# Nanobody substitutions against a Sphingomonadales aldehyde-activating protein

The target was an aldehyde-activating protein from Sphingomonadales: MTQHLEGRCLCGAISYSVAGEPAGQLVCHCRDCQRQTGSACSTIMGVPAAALTINGEPSVFQHEGESGRSVKRFFCGDCGSPLFTEAEASPGVMWVKTGTLDNPDAFTPQVHIWCVSKQSWLETGDVPAAERNP

The starting nanobody, numbered sequentially like the target, was: QVQLQESGGGLVQPGGSLRLSCAASGGTSDTWAMSWVRQAPGEGREWVSSIVLKDGSTFYADSVKGRFTIARDNVKNTLYLLMDSLKSDDTAVYYCAKYDNIDGFVFKSHWGQGTQVTVSS

Predicted complex (target, then binder):
Amino acid sequence: MTQHLEGRCLCGAISYSVAGEPAGQLVCHCRDCQRQTGSACSTIMGVPAAALTINGEPSVFQHEGESGRSVKRFFCGDCGSPLFTEAEASPGVMWVKTGTLDNPDAFTPQVHIWCVSKQSWLETGDVPAAERNP
Amino acid sequence: QVQLQESGGGLVQPGGSLRLSCAASGGTSDTWAMSWVRQAPGEGREWVSSIVLKDGSTFYADSVKGRFTIARDNVKNTLYLLMDSLKSDDTAVYYCAKYDNIDGFVFKSHWGQGTQVTVSS
Repeated sequence: MTQHLEGRCLCGAISYSVAGEPAGQLVCHCRDCQRQTGSACSTIMGVPAAALTINGEPSVFQHEGESGRSVKRFFCGDCGSPLFTEAEASPGVMWVKTGTLDNPDAFTPQVHIWCVSKQSWLETGDVPAAERNP
Repeated sequence: QVQLQESGGGLVQPGGSLRLSCAASGGTSDTWAMSWVRQAPGEGREWVSSIVLKDGSTFYADSVKGRFTIARDNVKNTLYLLMDSLKSDDTAVYYCAKYDNIDGFVFKSHWGQGTQVTVSS
């Protein structure tokens, strides 16, 4: 069951496509995700990094996450759209910001993580929620 | 509980070959992918290769394409990395990683203890 997904930043300077089996589909409520997106949470889909074809040149911000491990955050330097995250904890996996998909309804959340910092007005509904990421 | 045990590392001359093995045991079998990841002294972890279990797709870092082959034996539950045309830059501890979906749909990574590969003349 191979999916083929496409997406782009707001201005279109960066576009991408993915062919392959996606992994976890997450809603992350950690404070880094809130700050980096300027939103209540980050919706992300894991894919093999080698299955991601990128057109254009994303900018990269590298920092240490809460665990002390390296995280690279890819974004469009022209319009600011966050696009991907690559974490040292999951090498070879690229976490795609699903708000940049051409069809964002392809995202079906499987779990909310880092709910210890979830904004109180936001309801998780029937989707399982974890206080932190295991 | 998932346990991963790597083996097959050693000292080899440039241009040589090695085959790494990773025996997996324990846990449930809701595995998305398995990977080889390496770490050279003083550096962060570098992804080497992955196999996606559902469709058998394989992926390689550009630095190893054409030289390394990932394979899995489903009967023995063992992951392999066949490394040919080894270079000094391939010197590292090689780790096996297993990426599972587990209870509550949480993506979980499991890691072995690593096996040392040293390529020197």

Every structure and binding outcome described here was computed rather than measured.

## Asp103 to Trp

Asp103 in the nanobody's CDR3 had no stable contact with the target. With Trp there, predicted affinity fell, and the starting design remained the reference. The variant could not be placed reliably, leaving the cause unclear.

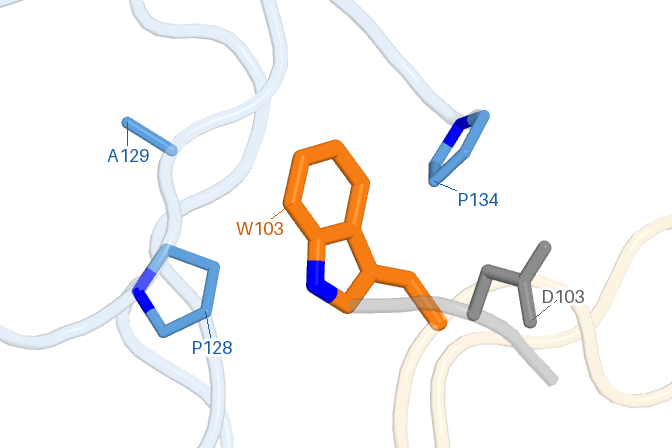
Asp103 to Trp, with the old side chain gray, the new one orange, and target Pro128, Ala129 and Pro134 blue. These views use one predicted model apiece and draw its polar contacts as dashes; only those that persist from model to model count as bonds in the text.

## Asp103 to Tyr and Phe107 to Glu

This variant changed Asp103 along with CDR3's Phe107, which lay against target Ala23 and Trp95. Predicted affinity rose sharply, making it the reference.

In a shifted pose, Tyr103 met target Val111 and Pro134, while Glu107 only grazed Pro134. Binder Tyr99 gained target Val93 and binder Phe105 gained Leu26 and Trp95, although binder Val106 left Pro134. Broader hydrophobic packing probably helped, but neither substitution could be credited alone.

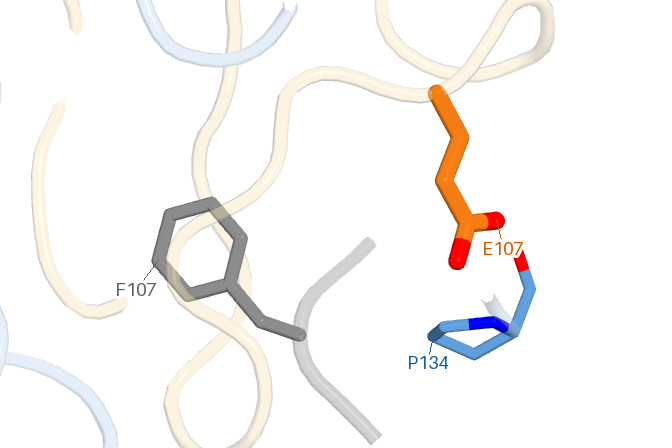
Phe107 to Glu beside target Pro134, with the old binder superposed on the new pose.

## Lys108 to Val

Lys108 in CDR3 lacked a consistent target partner. Valine raised predicted affinity and was carried forward.

The pose shifted again, and Val108 formed a backbone-to-backbone hydrogen bond with target Ala89 while resting on Pro91. Binder Asn101 bonded to target Ala23's backbone, and contacts with target Glu21 and Pro22 disappeared. A compact nonpolar side chain plausibly suited the proline ring better than charged lysine.

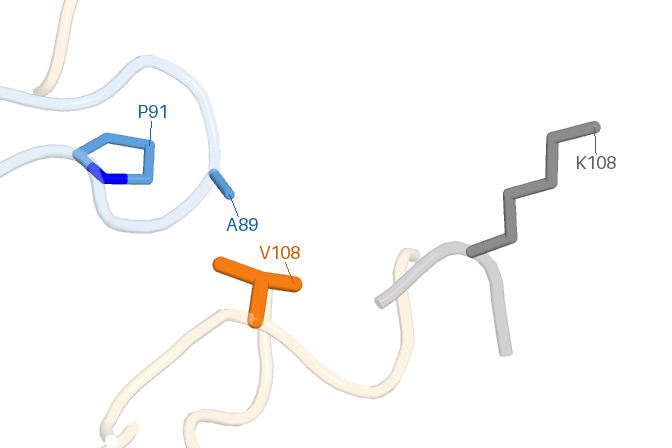
Lys108 to Val near target Ala89 and Pro91, with the old binder superposed on the new pose.

## Trp32 to Leu and Glu107 to Tyr

Trp32 in CDR1 covered target Ala23, Pro48 and Val93, while Glu107 now formed a salt bridge with target Arg69 and touched Ala89. Predicted affinity fell steeply when both were replaced.

Leu32 only brushed Ala23, and Tyr107 skimmed target Ala89 and Ser90. Losing the broad indole, the charge pair or both could explain the fall.

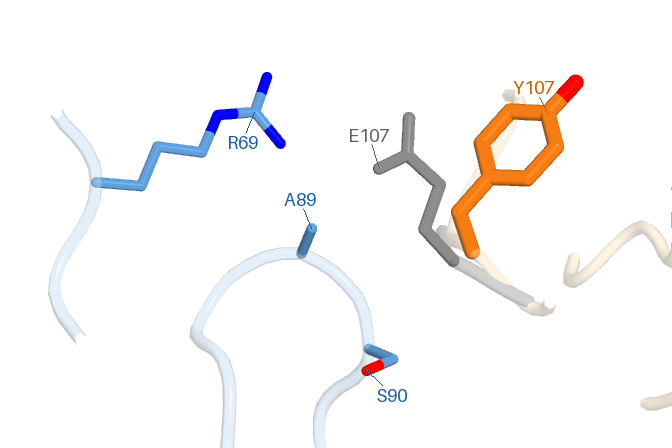
Glu107 to Tyr near target Arg69, Ala89 and Ser90.

## Ile102 to Asp

Ile102 in CDR3 made only glancing contact with target Pro134. Aspartate brought a large fall in predicted affinity.

Asp102 found no lasting partner, and the pose moved, breaking binder Asn101's hydrogen bond and separating binder Phe105 from target Ile113. Isoleucine may have helped organize the loop.

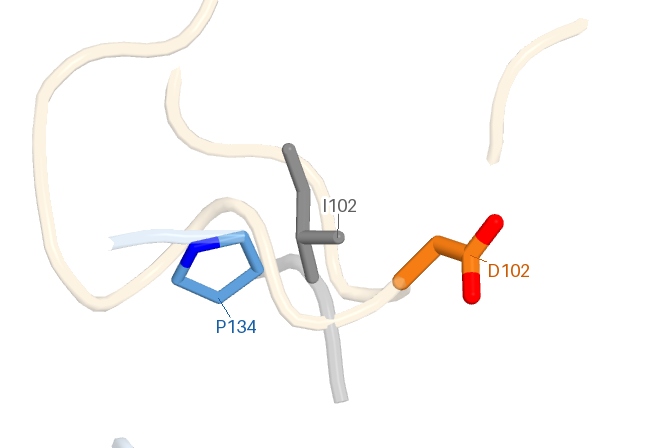
Ile102 to Asp beside target Pro134.

## Phe59 to Val and Phe105 to Leu

Phe59 in CDR2 rested on target Pro48, Ala50 and Ala51, and Phe105 in CDR3 on target Leu26, Ile113, Asn133 and Pro134. Predicted affinity fell far below the reference.

Val59 retained only Ala50, and Leu105 lost Ile113. The smaller side chains apparently lacked the rings' reach, though this variant could not separate their effects.

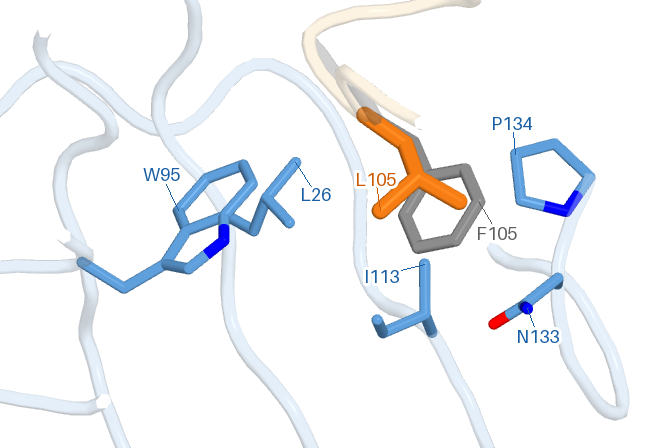
Phe105 to Leu among target Leu26, Trp95, Ile113, Asn133 and Pro134.

## Val106 to Gln

Val106 in CDR3 sat against target Ala23 and Trp95. With glutamine, predicted affinity fell markedly.

Gln106 reached target Leu26, Trp95 and Ile113 and made a backbone hydrogen bond to Ser90. However, binder Phe105 lost Leu26, and binder Asn101 lost its bond to Ala23. The polar amide probably fitted poorly among hydrophobic groups and displaced its neighbors.

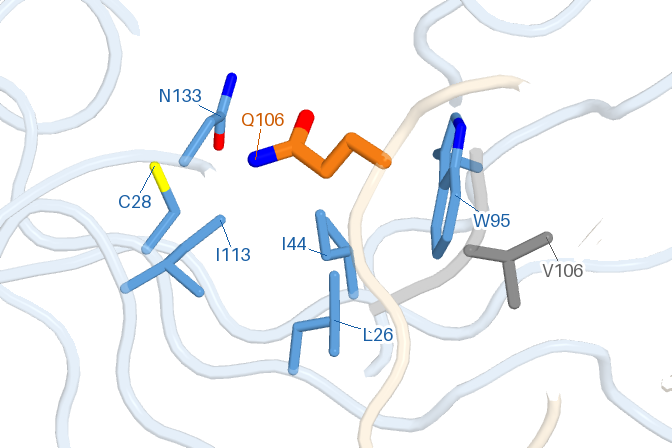
Val106 to Gln near target Leu26, Trp95 and Ile113, with the old binder superposed on the new pose.

## Tyr103 to Phe

Tyr103 leaned on target Val111. Removing its hydroxyl left predicted affinity essentially unchanged, and the reference kept tyrosine. Phe103 made the same contact, suggesting that the ring did the work.

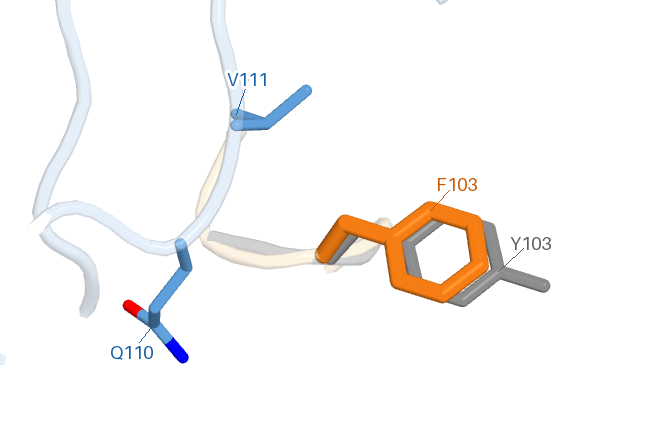
Tyr103 to Phe beside target Gln110 and Val111.

## Tyr99 to Phe and Val108 to Ile

Tyr99 in CDR3 contacted target Ser90, Pro91 and Val93 and hydrogen-bonded to Pro91's backbone. Val108 engaged target Ala89 and Pro91. The paired substitutions lowered predicted affinity.

Ile108 preserved valine's contacts, while Phe99 kept the packing but lost the hydrogen bond. The missing hydroxyl was a likely cause, although isoleucine's bulk could have contributed.

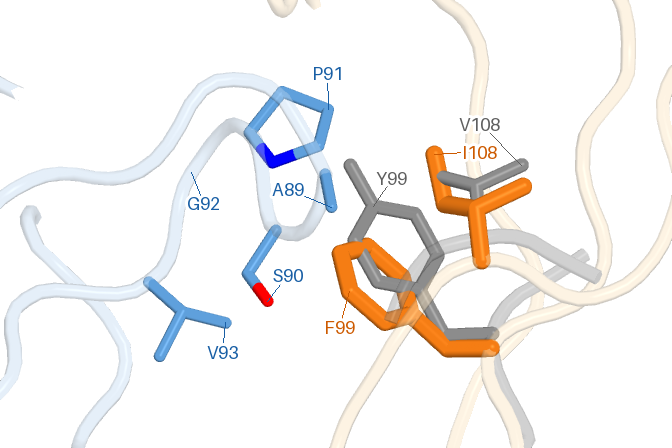
Tyr99 to Phe and Val108 to Ile along target Ala89 through Val93.

## Asp30 to Asn and Val106 to Ile

Asp30 in CDR1 had no persistent target contact, whereas Val106 touched target Ala23 and Trp95. Predicted affinity rose, and both substitutions entered the reference.

Asn30 remained unengaged and Ile106 kept the same partners, so the contacts did not explain the gain. Fuller packing by isoleucine or removal of aspartate's charge might have helped.

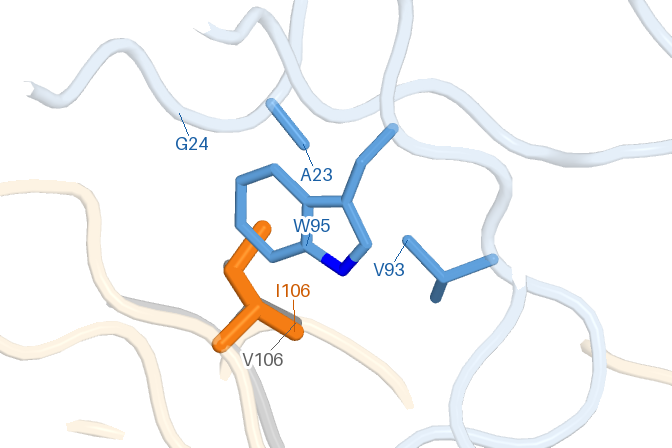
Val106 to Ile among target Ala23, Gly24, Val93 and Trp95.

## Trp32 to Pro and Gly104 to Leu

Trp32 spanned target Ala23, Pro48 and Val93, while Gly104 in CDR3 lightly touched target Gly24, Gln25, Leu26, Trp95 and Gln110. Predicted affinity fell heavily.

No dependable pose emerged. Proline removed the indole and may have distorted CDR1, while leucine may have lacked room where glycine had fitted.

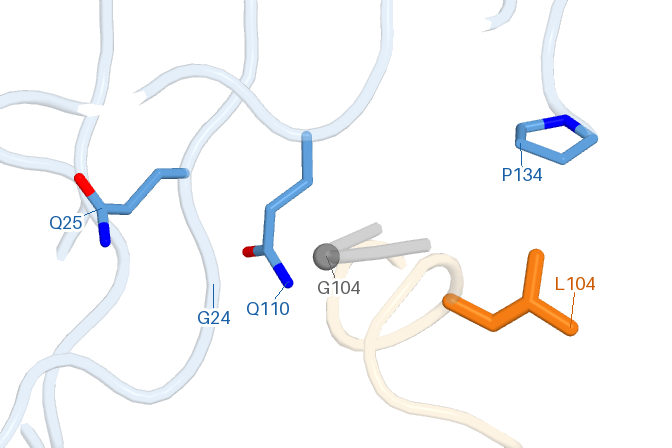
Gly104 to Leu near target Gly24, Gln25, Gln110 and Pro134, with the variant superposed on the earlier pose.

## Tyr103 to His and Val108 to Met

Tyr103 contacted target Val111, and Val108 paired with target Ala89's backbone. A steep fall in predicted affinity followed their replacement.

His103 merely grazed target Gln110 and Val111. Met108 kept the backbone bond and touched target Pro91, but framework Trp111 lost that proline. Target Arg69 lost its salt bridge and lay near the binder's like-charged Arg45. Poorer packing and repulsion both seemed plausible causes.

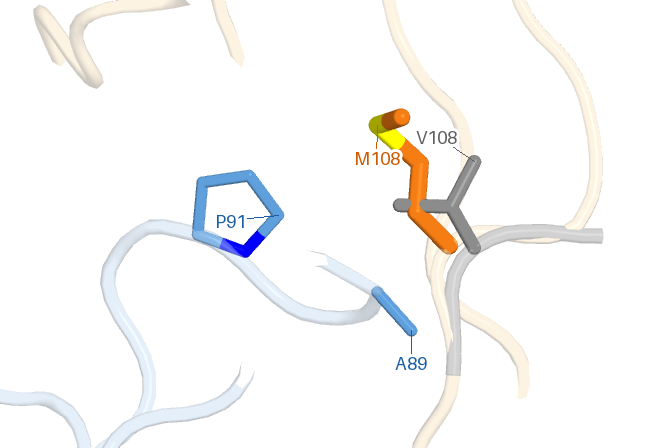
Val108 to Met beside target Ala89 and Pro91.

## Phe59 to Val

Phe59, lying across target Pro48, Ala50 and Ala51, was now replaced alone. Predicted affinity fell sharply.

Val59 reached only Ala50, while binder Tyr99 lost target Val93 and binder Trp111 lost Pro91. This substitution was therefore costly by itself, probably because the ring both covered its patch and steadied contacts elsewhere.

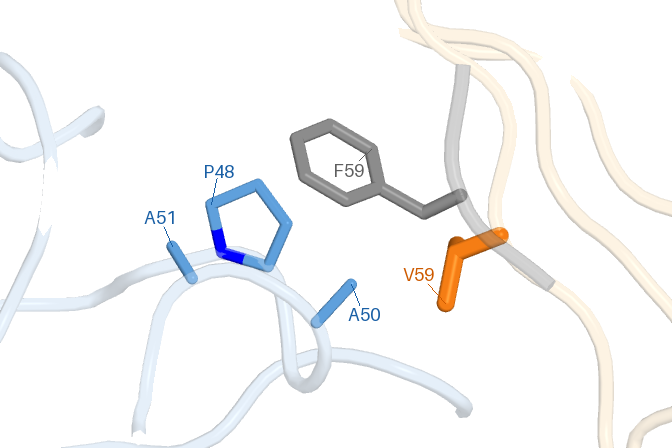
Phe59 to Val near target Pro48, Ala50 and Ala51.

## Tyr99 to Phe and Ile106 to Tyr

Tyr99 held the target loop around Pro91, and Ile106 met target Ala23 and Trp95. Predicted affinity fell by a wide margin.

The model gave no trustworthy placement. Phe99 lacked the hydrogen-bonding hydroxyl and Tyr106 may have been too bulky, but both explanations remained conjecture.

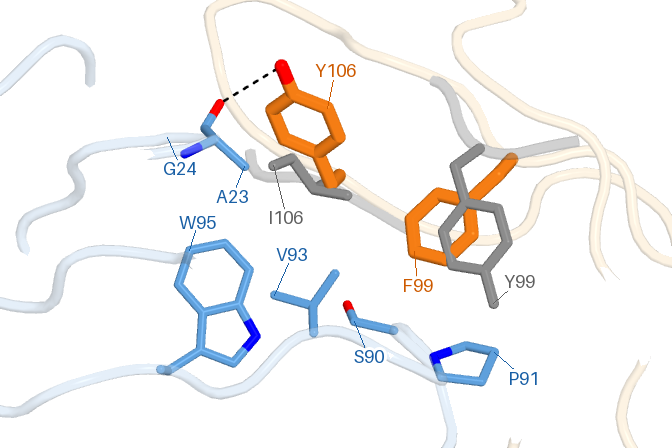
Ile106 to Tyr and Tyr99 to Phe near target Ala23, Pro91, Val93 and Trp95.

## Phe59 to Gln and Tyr99 to Phe

Phe59 covered target Pro48, Ala50 and Ala51, while Tyr99 engaged target Ser90, Pro91 and Val93. Here predicted affinity fell greatly.

Gln59 lost Ala51, and Phe99 lost Val93 and the bond to Pro91. New contacts from binder Ile106 and Val108 to Ser90 and Pro91, respectively, apparently could not compensate.

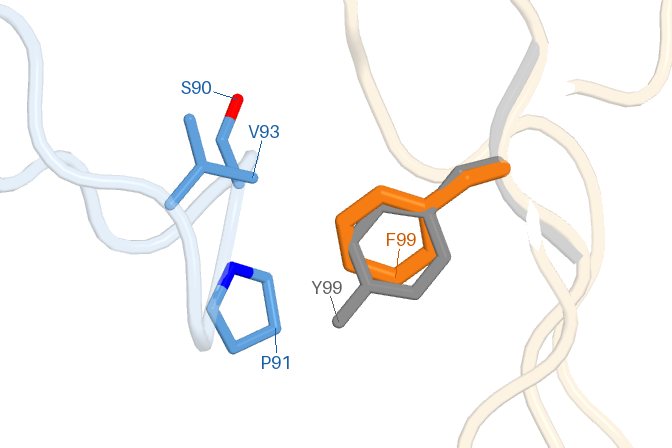
Tyr99 to Phe beside target Ser90, Pro91 and Val93.

## Tyr99 to Asp and Phe105 to Tyr

Tyr99 lay along the target's Pro91 loop, and Phe105 among target Leu26, Ile113, Asn133 and Pro134. The fall in predicted affinity was large.

Asp99 made no stable contact, and Tyr105 retained only Leu26. Added polarity probably suited these largely nonpolar surfaces poorly, though each substitution's share was unknown.

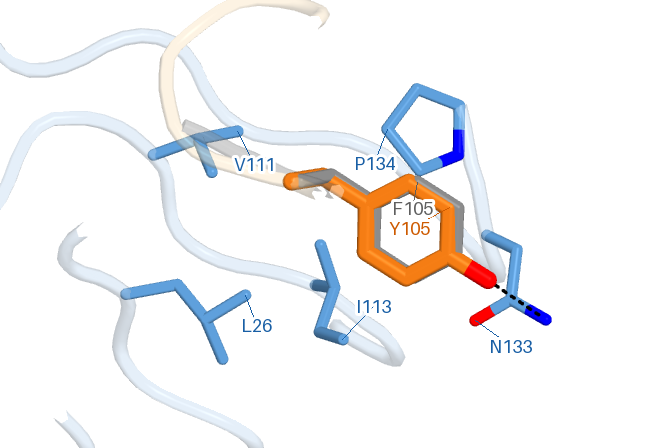
Phe105 to Tyr among target Leu26, Val111, Ile113, Asn133 and Pro134.

## Tyr103 to Phe and Gly104 to Lys

Tyr103 rested on target Val111, and Gly104 skimmed target Gly24 through Leu26, Trp95 and Gln110. Predicted affinity fell severely.

The pose was uncertain. Because Phe103 alone had been tolerated earlier, Lys104 was the likelier cause, perhaps through crowding or loss of glycine's backbone freedom.

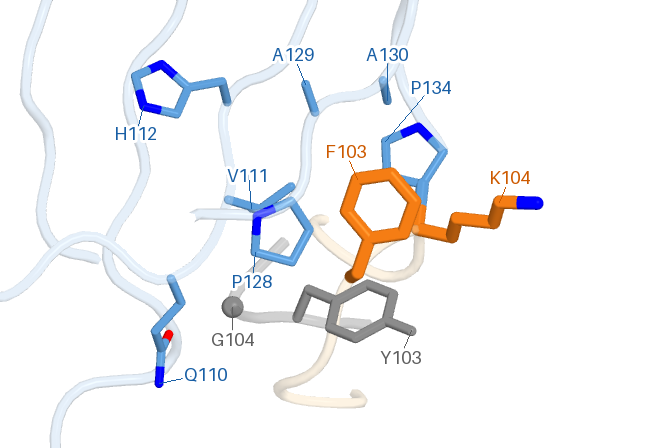
Tyr103 to Phe and Gly104 to Lys near target Gln110, Val111, Pro128 and Pro134.

## The final design and what the target favored

The best design carried Asn30, Tyr103, Ile106, Glu107 and Val108. Its predicted affinity was far above that of the start, and its interface was confidently modelled.

Its sequence was: QVQLQESGGGLVQPGGSLRLSCAASGGTSNTWAMSWVRQAPGEGREWVSSIVLKDGSTFYADSVKGRFTIARDNVKNTLYLLMDSLKSDDTAVYYCAKYDNIYGFIEVSHWGQGTQVTVSS

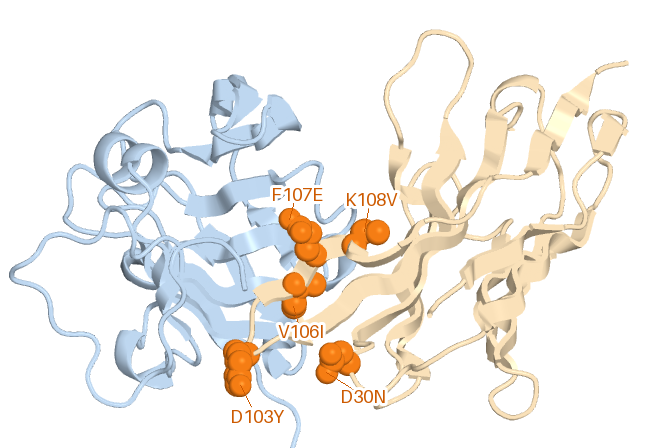
The final complex, with the target pale blue, the binder pale orange and side chains differing from the start as orange spheres.

The predictions favored a mostly hydrophobic binding surface built on aromatic rings. Binder Trp32 covered target Ala23, Pro48 and Val93, binder Phe59 covered Pro48, Ala50 and Ala51, and binder Phe105 reached Leu26, Ile113 and the target's C-terminus. Either Tyr or Phe at binder position 103 suited target Val111. Branched aliphatic side chains were preferred at binder positions 102, 106 and 108, while framework Val37, Trp47 and Trp111 gathered around target Pro91.

The favored polar contacts had specific partners: binder Tyr99, Asn101 and Val108 bonded to the backbone of target Pro91, Ala23 and Ala89, respectively, and binder Glu107 paired with target Arg69.

In the binder, the predictions argued most directly against a small residue at 59, Asp at 102, Trp at 103 and Gln at 106. Paired substitutions suggested, less firmly, that a design should also avoid enlarging Gly104, removing Tyr99's hydroxyl, or replacing Trp32, Phe105 or Glu107.